# Shaping a minibinder for a DUF4304 domain-containing protein

A surface that mixes aromatic rings, aliphatic patches, charged side chains and exposed backbone poses an awkward chemical problem. Covering its greasy parts releases water favorably, but any polar group covered along with them needs a new partner. This site on a DUF4304 domain-containing protein from Pasteurellaceae presents that mixture to a helical minibinder of 73 residues.

Target sequence: MELLKFPNHRTFIEQLECTLQNYLIFEFQTKDNRMIYMRHPIFQSPSDEIKLVFVQAENFLIMWRNMQYPQEPHLSWGNEDEWRHDYKFHYAEKGFSFGRINPVPLAEISCKEYIKRIPIYEKRLLWFDKLVGYSEEYISECSFINGVTRTIYLLANGIKQFPVYVYGKSNAILLAKHAGITPSSFYDLTELNLELENLLKGKNLYEPLSWQEQN

Starting binder sequence: SAEEEAHEARKQELIAQGNEVVRRARAGEGDLAKLRKELIALLDQIIDIWWNHGLDDETAETMQAFVKAVEEM

Predicted structure:
């Protein structure tokens, strides 16, 4: 079954036993060879504002570190030891321990550009520097609406690429441009809705689809 | 905030419903397969609130207990 063409990612569609709610299920292999799972719901009438973005972890961290007003800078600038010793890390360990039965929801990300004004000083021969103006630099940042703890768990366990969701096409374009697996690694579930509905019409929705099968 | 209090209240309501489902399953009351499906649906909502609106140890322990109960049904 050809479900979705997500870059370098294993994705399934799974229906909960007692409801008609379906999920995109994303499978990851940790660096210590454990299988862990995340999810995003599939609505019959999805908001056309929700986009999935597949990010490179390293570039995502750079965008997070770039925040004009920092969010959790001890984590965004952290390393594996610092992430694993964060006081909330055990929550992610617990949440991811439920495996495929209860996959972890994707993080929600917000992105923007801001202008950083850098002061320009004129050196004086016998005086202190004099402020004479500013230059402007455009900085792209991202922040968590929710999902810091689940994301540091992925990072600490060596996950190099992972999906997040954003509201708005402009957010998706900006995030994919600076941190995406490719600049086009964002997806609109509204545009995929017919393909998802066709995949759900009595197909065996519980069979996994690997990247090898998607390519 | 009022939004955080509302999510906490809803989570506690779901937990109470889940506890009742577990009690009924262990007492042999009702259809076990139906009770299992009910607990899975409740657990799904509890997990969403926990991840999105407040991580805490007590809820995590309840989630683990409900997962174990589902596996036993």
């Amino acid at each position: 079954m050809e479900l979705l063409k997500f870059p370098n990612h294993r994705t399934f569609i799974e229906q909960l036993e007692c409801t008609l709610q379906n999920y995109l299920i994303f499978e990851f292999q940790t660096k210590d060879n454990r299988m862990i799972y995340m999810r995003h719901p599939i609505f019959q009438s999805p908001s056309d504002e929700i986009k999935l973005v597949f990010v490179q972890a390293e570039n995502f961290l750079i965008m997070w570190r770039n925040m004009q007003y920092p969010q959790e800078p001890h984590l965004s600038w952290g390393n594996e030891d610092e992430w694993r010793h964060d006081y909330k890390f055990h929550y992610a360990e617990k949440g991811f321990s439920f495996g495929r039965i209860n996959p972890v929801p994707l993080a929600e990300i917000s992105c923007k550009e801001y202008i950083k004004r850098i002061p320009i000083y004129e050196k004086r021969l016998l005086w202190f520097d004099k402020l004479v103006g500013y230059s402007e630099e455009y900085i792209s940042e991202c922040s968590f609406i929710n999902g810091v703890t689940r994301t540091i768990y992925l990072l600490a366990n060596g996950i190099k690429q992972f999906p997040v969701y954003v509201y708005g096409k402009s957010n998706a374009i900006l995030l994919a441009k600076h941190a995406g697996i490719t600049p086009s690694s964002f997806y609109d579930l509204t545009e995929l809705n017919l393909e998802l509905e066709n995949l759900l019409k009595g197909k065996n929705l519980y069979e996994p689809l690997s990247w090898q099968e998607q390519n | 905030s009022a939004e955080e209090e509302a999510h906490e209240a809803r989570k506690q309501e779901l937990i109470a419903q889940g506890n009742e489902v577990v009690r009924r399953a262990r007492a042999g009351e009702g259809d076990l397969a139906k009770l299992r499906k009910e607990l899975i649906a409740l657990l799904d909502q509890i997990i969403d609130i926990w991840w999105n609106h407040g991580l805490d140890d007590e809820t995590a322990e309840t989630m683990q207990a409900f997962v174990k109960a589902v596996e036993e049904m």

All structures and binding effects here are computed rather than measured, so they may be mistaken.

The binder meets the target with its second and third helices and the loop between them. Each round makes a single replacement in the baseline, the best design so far, and compares the variant with it.

## Round 1: L55P

What happens when Leu55, in the binder's loop, becomes proline? Predicted binding is weaker, and the baseline stays. Leucine rests against the target's Tyr91 and Thr149, whereas proline reaches only Tyr91. Farther away, binder Asp44 loses contact with target Leu16, and binder Asp48 loses its salt bridge to target Arg39. Proline's short, rigid ring may fit this loop less well.

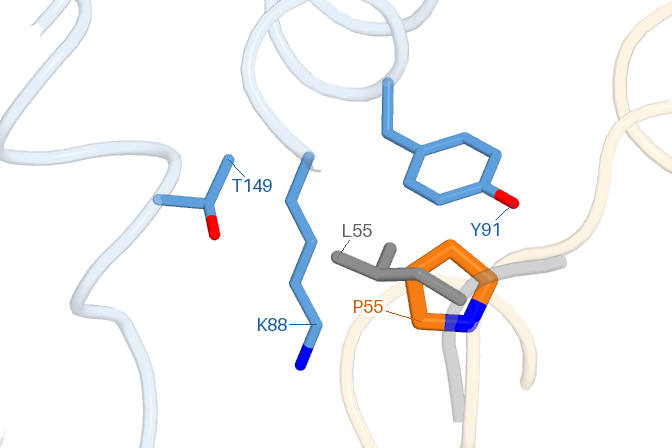
L55P near target Lys88, Tyr91 and Thr149, with the old side chain in gray, the new one in orange and target residues in blue. Only one of the repeated predictions is pictured each time, with dashes for its possible hydrogen bonds; the text counts only contacts that most of the models share.

## Round 2: V67F

How does phenylalanine compare with Val67 in the binder's third helix? Predicted binding is essentially unchanged, so valine remains. The larger ring keeps valine's contact with target Phe98 and also reaches Ile101. The distant contacts with target Leu16 and Arg39 disappear here too, which suggests that their loss alone need not explain the previous result.

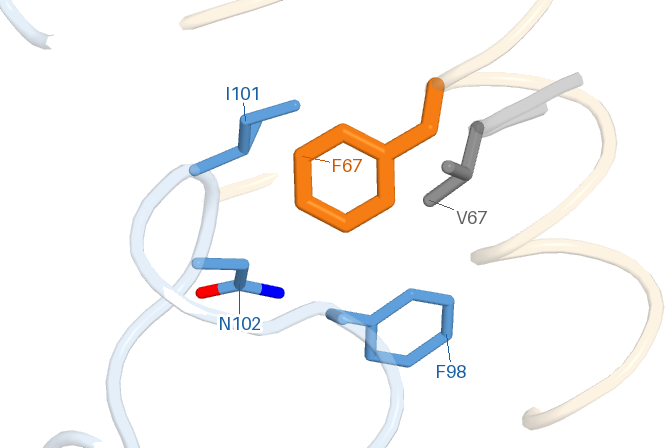
V67F beside the target's Phe98, Ile101 and Asn102.

## Round 3: W51E

What does glutamate do in place of Trp51, in the binder's second helix? It is predicted to impair binding severely. Tryptophan nestles among the target's Ala92, Gly95, Val104, Pro105 and Arg150, while its backbone hydrogen-bonds to Asn146 and Arg150. The variant cannot be placed reliably on the target. A smaller, charged side chain probably cannot fill that largely nonpolar space, and would be costly to strip of water.

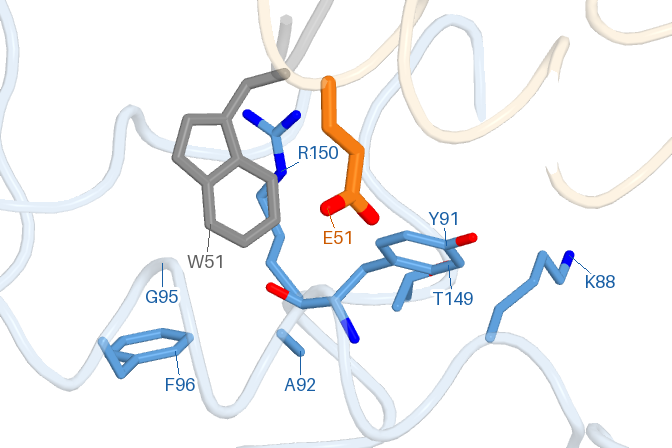
W51E among target residues including Ala92, Gly95 and Arg150.

## Round 4: W50M

Next door, what comes of turning the binder's Trp50 into methionine? Predicted binding is greatly reduced. Tryptophan lies against target Tyr91 and Gly95, and with methionine no dependable bound arrangement emerges. Glycine has no side chain and leaves a flat spot on a helix, which a broad ring may cover better than a flexible chain can.

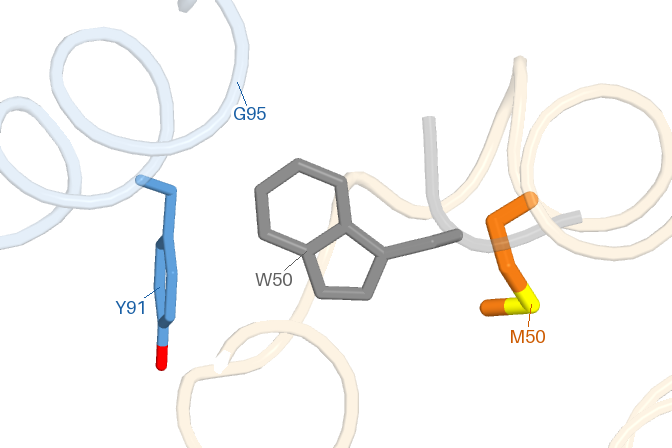
W50M overlaid on the earlier design's pose, with target Tyr91 and Gly95.

## Round 5: A60G

What if Ala60, in the binder's third helix, is trimmed to glycine? The replacement is predicted to boost binding greatly, and the variant becomes the baseline. Alanine only grazes target Lys94, and glycine is just as marginal against Lys94 and Phe98.

The clearer changes lie elsewhere. Binder Glu61 gains a salt bridge to target Lys94, binder Gln64 settles against target Phe98, and binder Trp51 reaches target Thr149, although binder Ile47 lets go of Phe98. Glycine usually costs a helix some stability, but removing a methyl group here may let neighboring residues fit the target better.

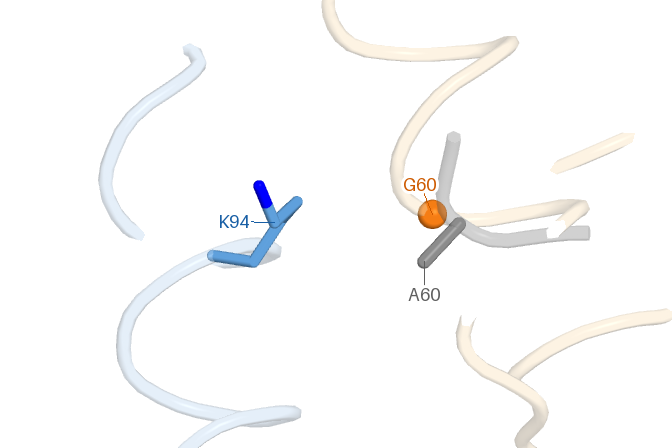
A60G next to the target's Lys94.

## Round 6: W50V

With Gly60 in place, how does valine fare at the binder's Trp50? It is computed to be strongly unfavorable. The ring that covers target Tyr91 and Gly95 is gone, and the variant's position on the target is uncertain. Together with methionine, valine suggests that hydrophobicity is not enough here and that size and shape matter too.

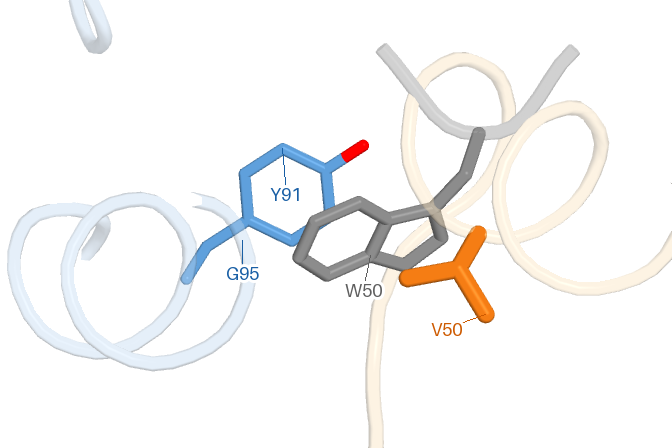
W50V with the target's Tyr91 and Gly95.

## Round 7: N52D

What follows when Asn52, late in the binder's second helix, becomes aspartate? Predicted binding is improved, and Asp52 joins Gly60 in the baseline. Just before the replacement, asparagine hydrogen-bonds to target Asn146 through its backbone; aspartate does so through its side chain. A carboxylate is a strong hydrogen-bond acceptor and might also benefit from the target's nearby Arg150, though no salt bridge is modelled.

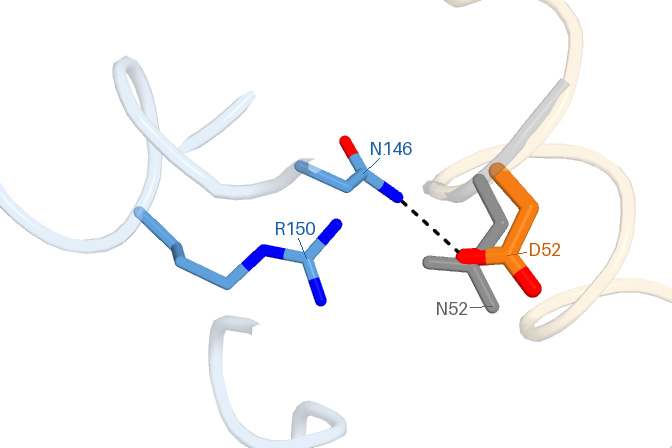
N52D alongside target Asn146 and Arg150.

## Round 8: D57E

Does lengthening Asp57 to glutamate, in the binder's third helix, make a difference? Predicted binding stays about the same, and aspartate is retained. Either acid hydrogen-bonds to target His90, so this position seems able to accommodate an extra methylene group.

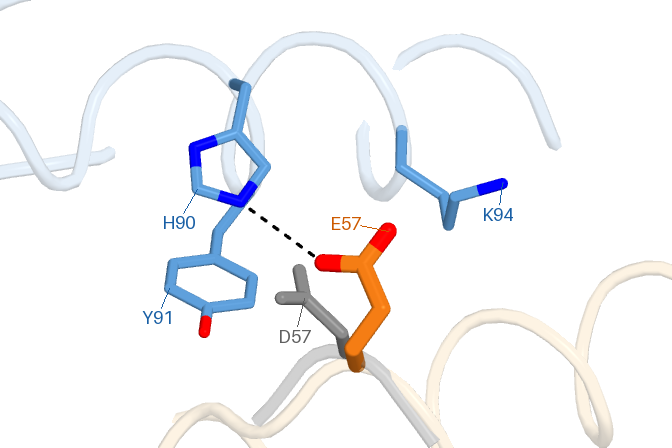
D57E near the target's His90, Tyr91 and Lys94.

## Round 9: L55P

How does proline at the binder's Leu55 behave now that Gly60 and Asp52 are present? It is again predicted to diminish binding. In this setting both residues lean on target Tyr91, and the proline variant adds a hydrogen bond to it from the backbone. These contacts do not explain the decline, but an unhelpful constraint on the loop would fit both proline results.

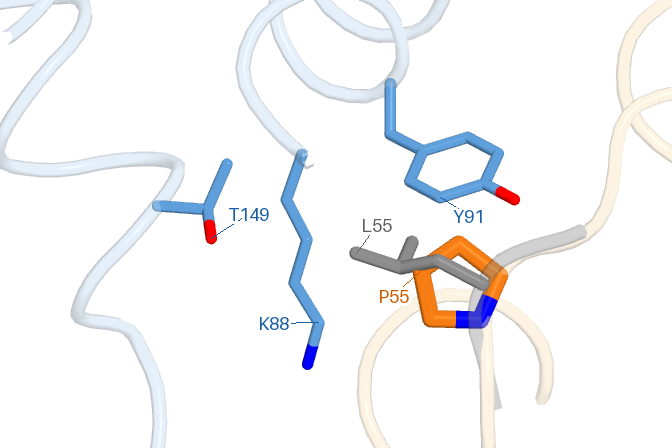
L55P with target Lys88, Tyr91 and Thr149.

## Round 10: D56G

What is the effect of glycine at Asp56, the next residue in the binder's loop? Predicted binding is much weaker. Aspartate only brushes target Tyr91, and the variant yields no trustworthy complex, so direct contacts offer little explanation. Aspartate often stabilizes turns and the starts of helices, and glycine may leave this loop too loose.

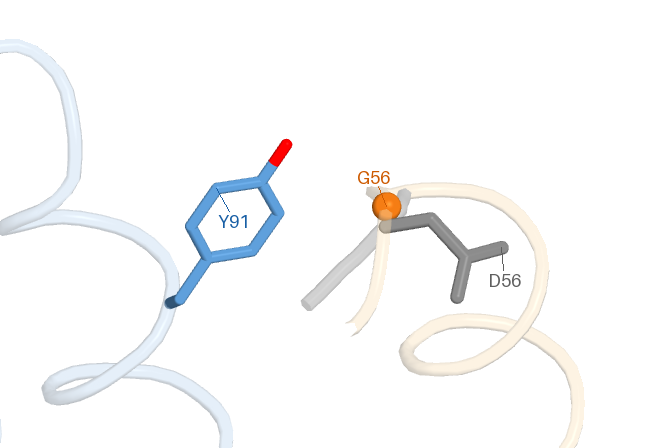
D56G superimposed on the earlier design's pose, beside target Tyr91.

## Round 11: E71F

Near the end of the binder's third helix, what happens if Glu71 becomes phenylalanine? The replacement is computed to be highly unfavorable. Both side chains contact target Ile101, but in the variant binder Val70 loses its hold on that residue, while binder Trp51 gains contact with target Gly95. The bulky ring may disturb its neighbor's packing, though that is a small change for so large an effect.

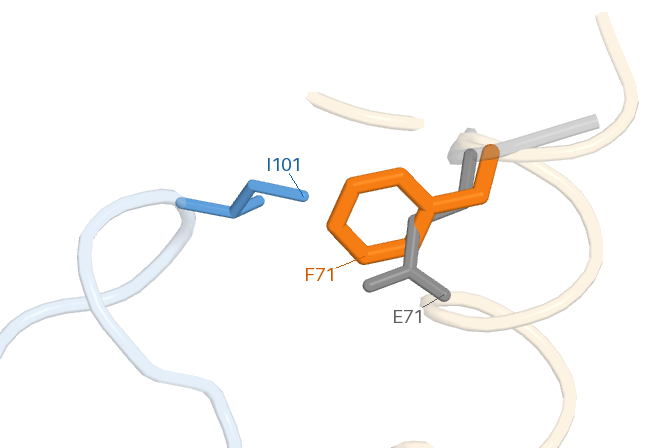
E71F next to the target's Ile101.

## Round 12: Q64W

What does tryptophan do at Gln64, midway along the binder's third helix? Predicted binding is sharply reduced. Glutamine hydrogen-bonds to target Lys94 and lies against Phe98, whereas the variant has no reliable placement. Tryptophan lacks the amide oxygen that can accept a bond from lysine, and it may also be too large for the space.

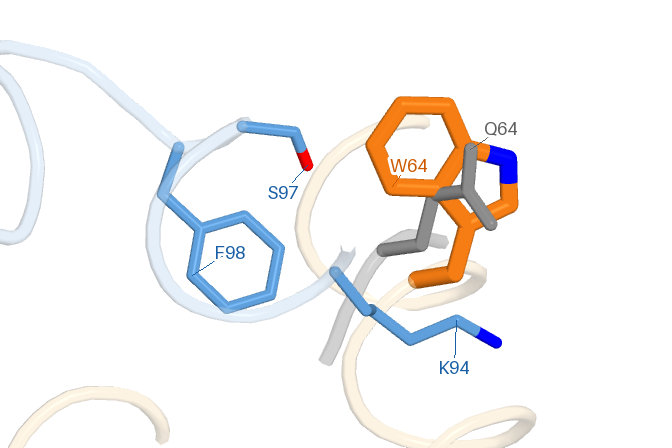
Q64W with target Lys94, Ser97 and Phe98.

## Round 13: E38V

How does the binder respond to valine at Glu38, in its second helix? The replacement is computed to be roughly neutral and is not kept. Glutamate has no consistent partner on the target, while valine meets the target's Leu209 and Trp211. These lie near the end of the target chain and may be too peripheral for the added packing to matter.

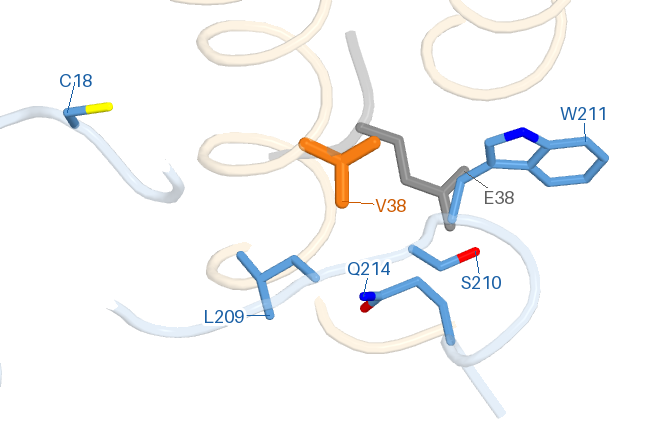
E38V near target residues including Cys18, Leu209 and Trp211.

## Round 14: L43M

What changes when methionine replaces Leu43 in the same binder helix? Predicted binding is effectively unchanged, and leucine stays. Each side chain only skims the target's Ile101 and Asn102, so exchanging nonpolar residues of similar size probably alters little.

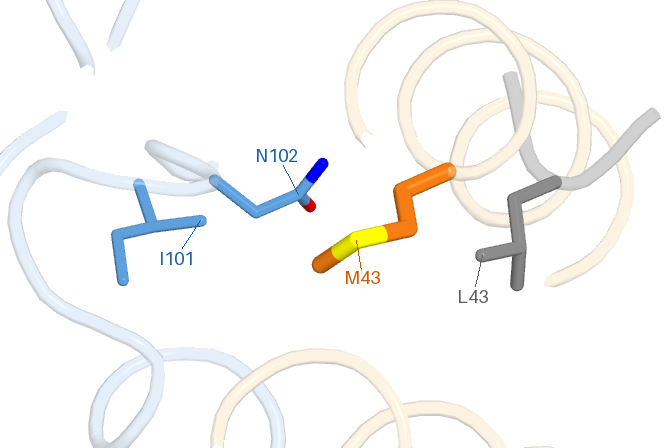
L43M beside target Ile101 and Asn102.

## Round 15: E71D

What if the binder's Glu71 keeps its charge but shortens to aspartate? This is predicted to impair binding greatly. Glutamate sits against target Ile101, which aspartate hardly reaches. As with phenylalanine, binder Val70 parts from Ile101 and binder Trp51 picks up target Gly95. Charge alone appears insufficient, and both variants suggest that glutamate helps this end of the helix seat against Ile101.

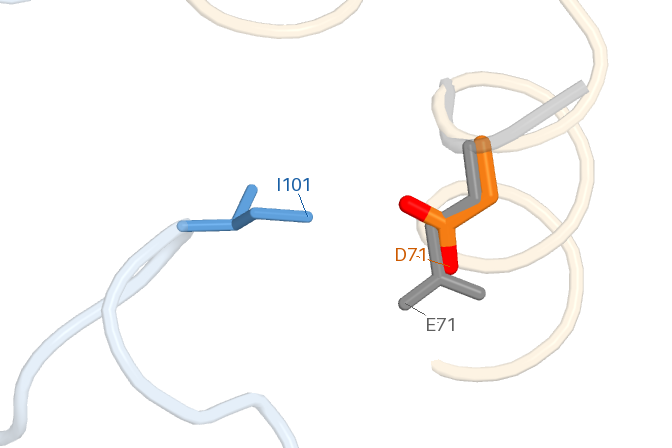
E71D with the target's Ile101.

## Round 16: W50Y

How does another aromatic residue, tyrosine, compare with the binder's Trp50? Predicted binding is reduced, though less drastically than with methionine or valine. Tyrosine still lies against target Tyr91 and adds a hydrogen bond to its backbone, but no longer covers Gly95. Binder Trp51 gains contact with target Gly95 and Phe96, while binder Asp57 loses its hydrogen bond to target His90. A smaller ring seems to do only part of tryptophan's job.

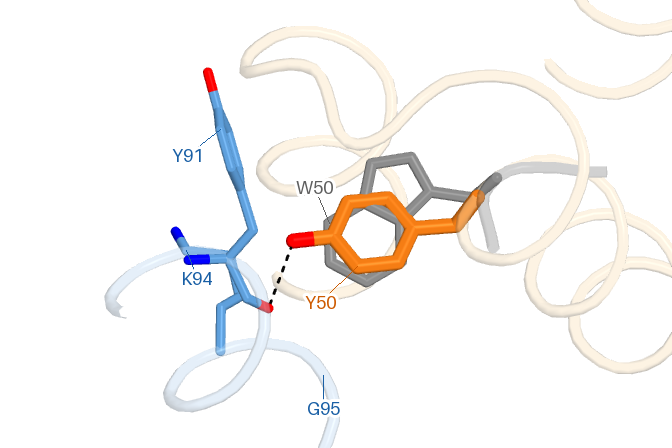
W50Y alongside target Tyr91, Lys94 and Gly95.

## Round 17: I47N

What results from exchanging Ile47, in the binder's second helix, for asparagine? Predicted binding is stronger, and Asn47 enters the baseline. Isoleucine presses against target Phe98 and Asn102. Asparagine gives up Phe98 but stays against Asn102, hydrogen-bonding both to it and to the backbone of target Pro103. Binder Ile40 also gains contact with target Leu16. The amide probably suits this target loop because it satisfies polar groups that isoleucine can only cover.

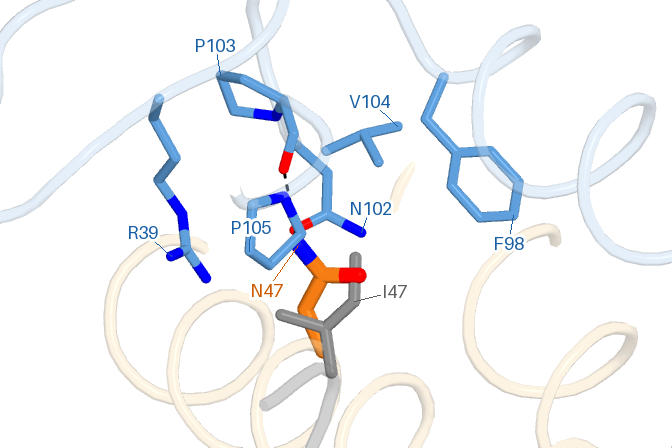
I47N among target residues including Phe98, Asn102 and Pro103.

## Round 18: D44L

One helical turn away, what does leucine do in place of the binder's Asp44? Predicted binding is about the same, so aspartate remains. Aspartate contacts target Leu16 and Tyr23, hydrogen-bonds to Tyr23 and forms a salt bridge with Arg39. Leucine rests against Leu16 and Arg39, and both residues bond to Arg39 through their backbone.

In the variant, binder Ile40 also loses its packing against target Leu16, as does binder Gln64 against target Lys94 and Phe98. Leucine's nonpolar contact and lower cost of shedding water may offset these losses.

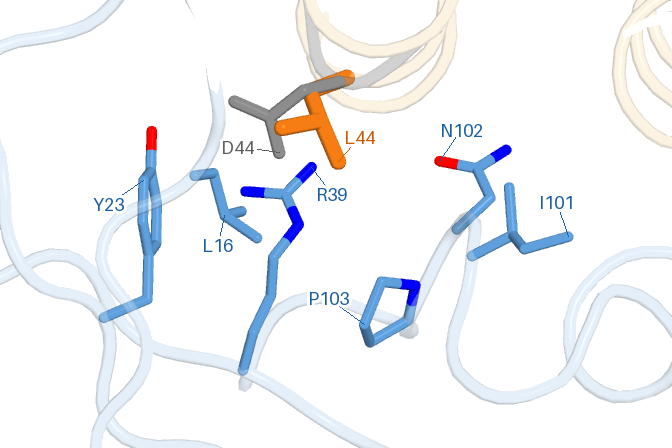
D44L near target residues including Leu16, Tyr23 and Arg39.

## The resulting design: I47N, N52D and A60G

The best design of the series carries I47N, N52D and A60G. Its predicted binding is much stronger than that of the start, and its interface is modelled with confidence.

Final binder sequence: SAEEEAHEARKQELIAQGNEVVRRARAGEGDLAKLRKELIALLDQINDIWWDHGLDDETGETMQAFVKAVEEM

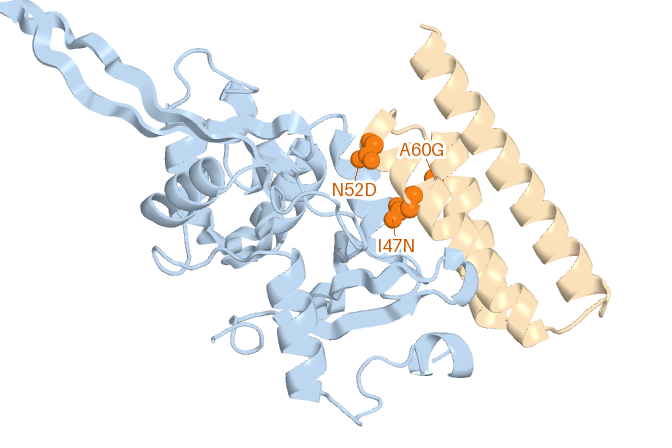
The whole final complex, with the target in pale blue, the binder in pale orange and the side chains that differ from the start as orange spheres.

## What this target wants from a binder

The predictions favor an aromatic core, with binder Trp50 over target Tyr91 and Gly95, and binder Trp51 among target Ala92, Val104, Pro105 and Arg150. Around it they favor well-matched polar groups: the binder's Asn47 amide for target Asn102 and the Pro103 backbone, and its Asp52 carboxylate for target Asn146.

Along the binder's third helix, the preferred pattern is a tiny Gly60, with Glu61 and Gln64 engaging target Lys94, Met63 and Val67 covering target Phe98, and Val70 and Glu71 meeting target Ile101. Binder positions 38, 43, 44, 57 and 67 each tolerate the alternative tried, with no clear predicted gain.

The predictions argue against smaller side chains at binder position 50, an acid at 51, proline at 55, glycine at 56, a bulky ring at 64, and either a ring or a shorter acid at 71. Overall, they favor matching the local shape and hydrogen-bonding needs of the target over simply adding hydrophobic surface.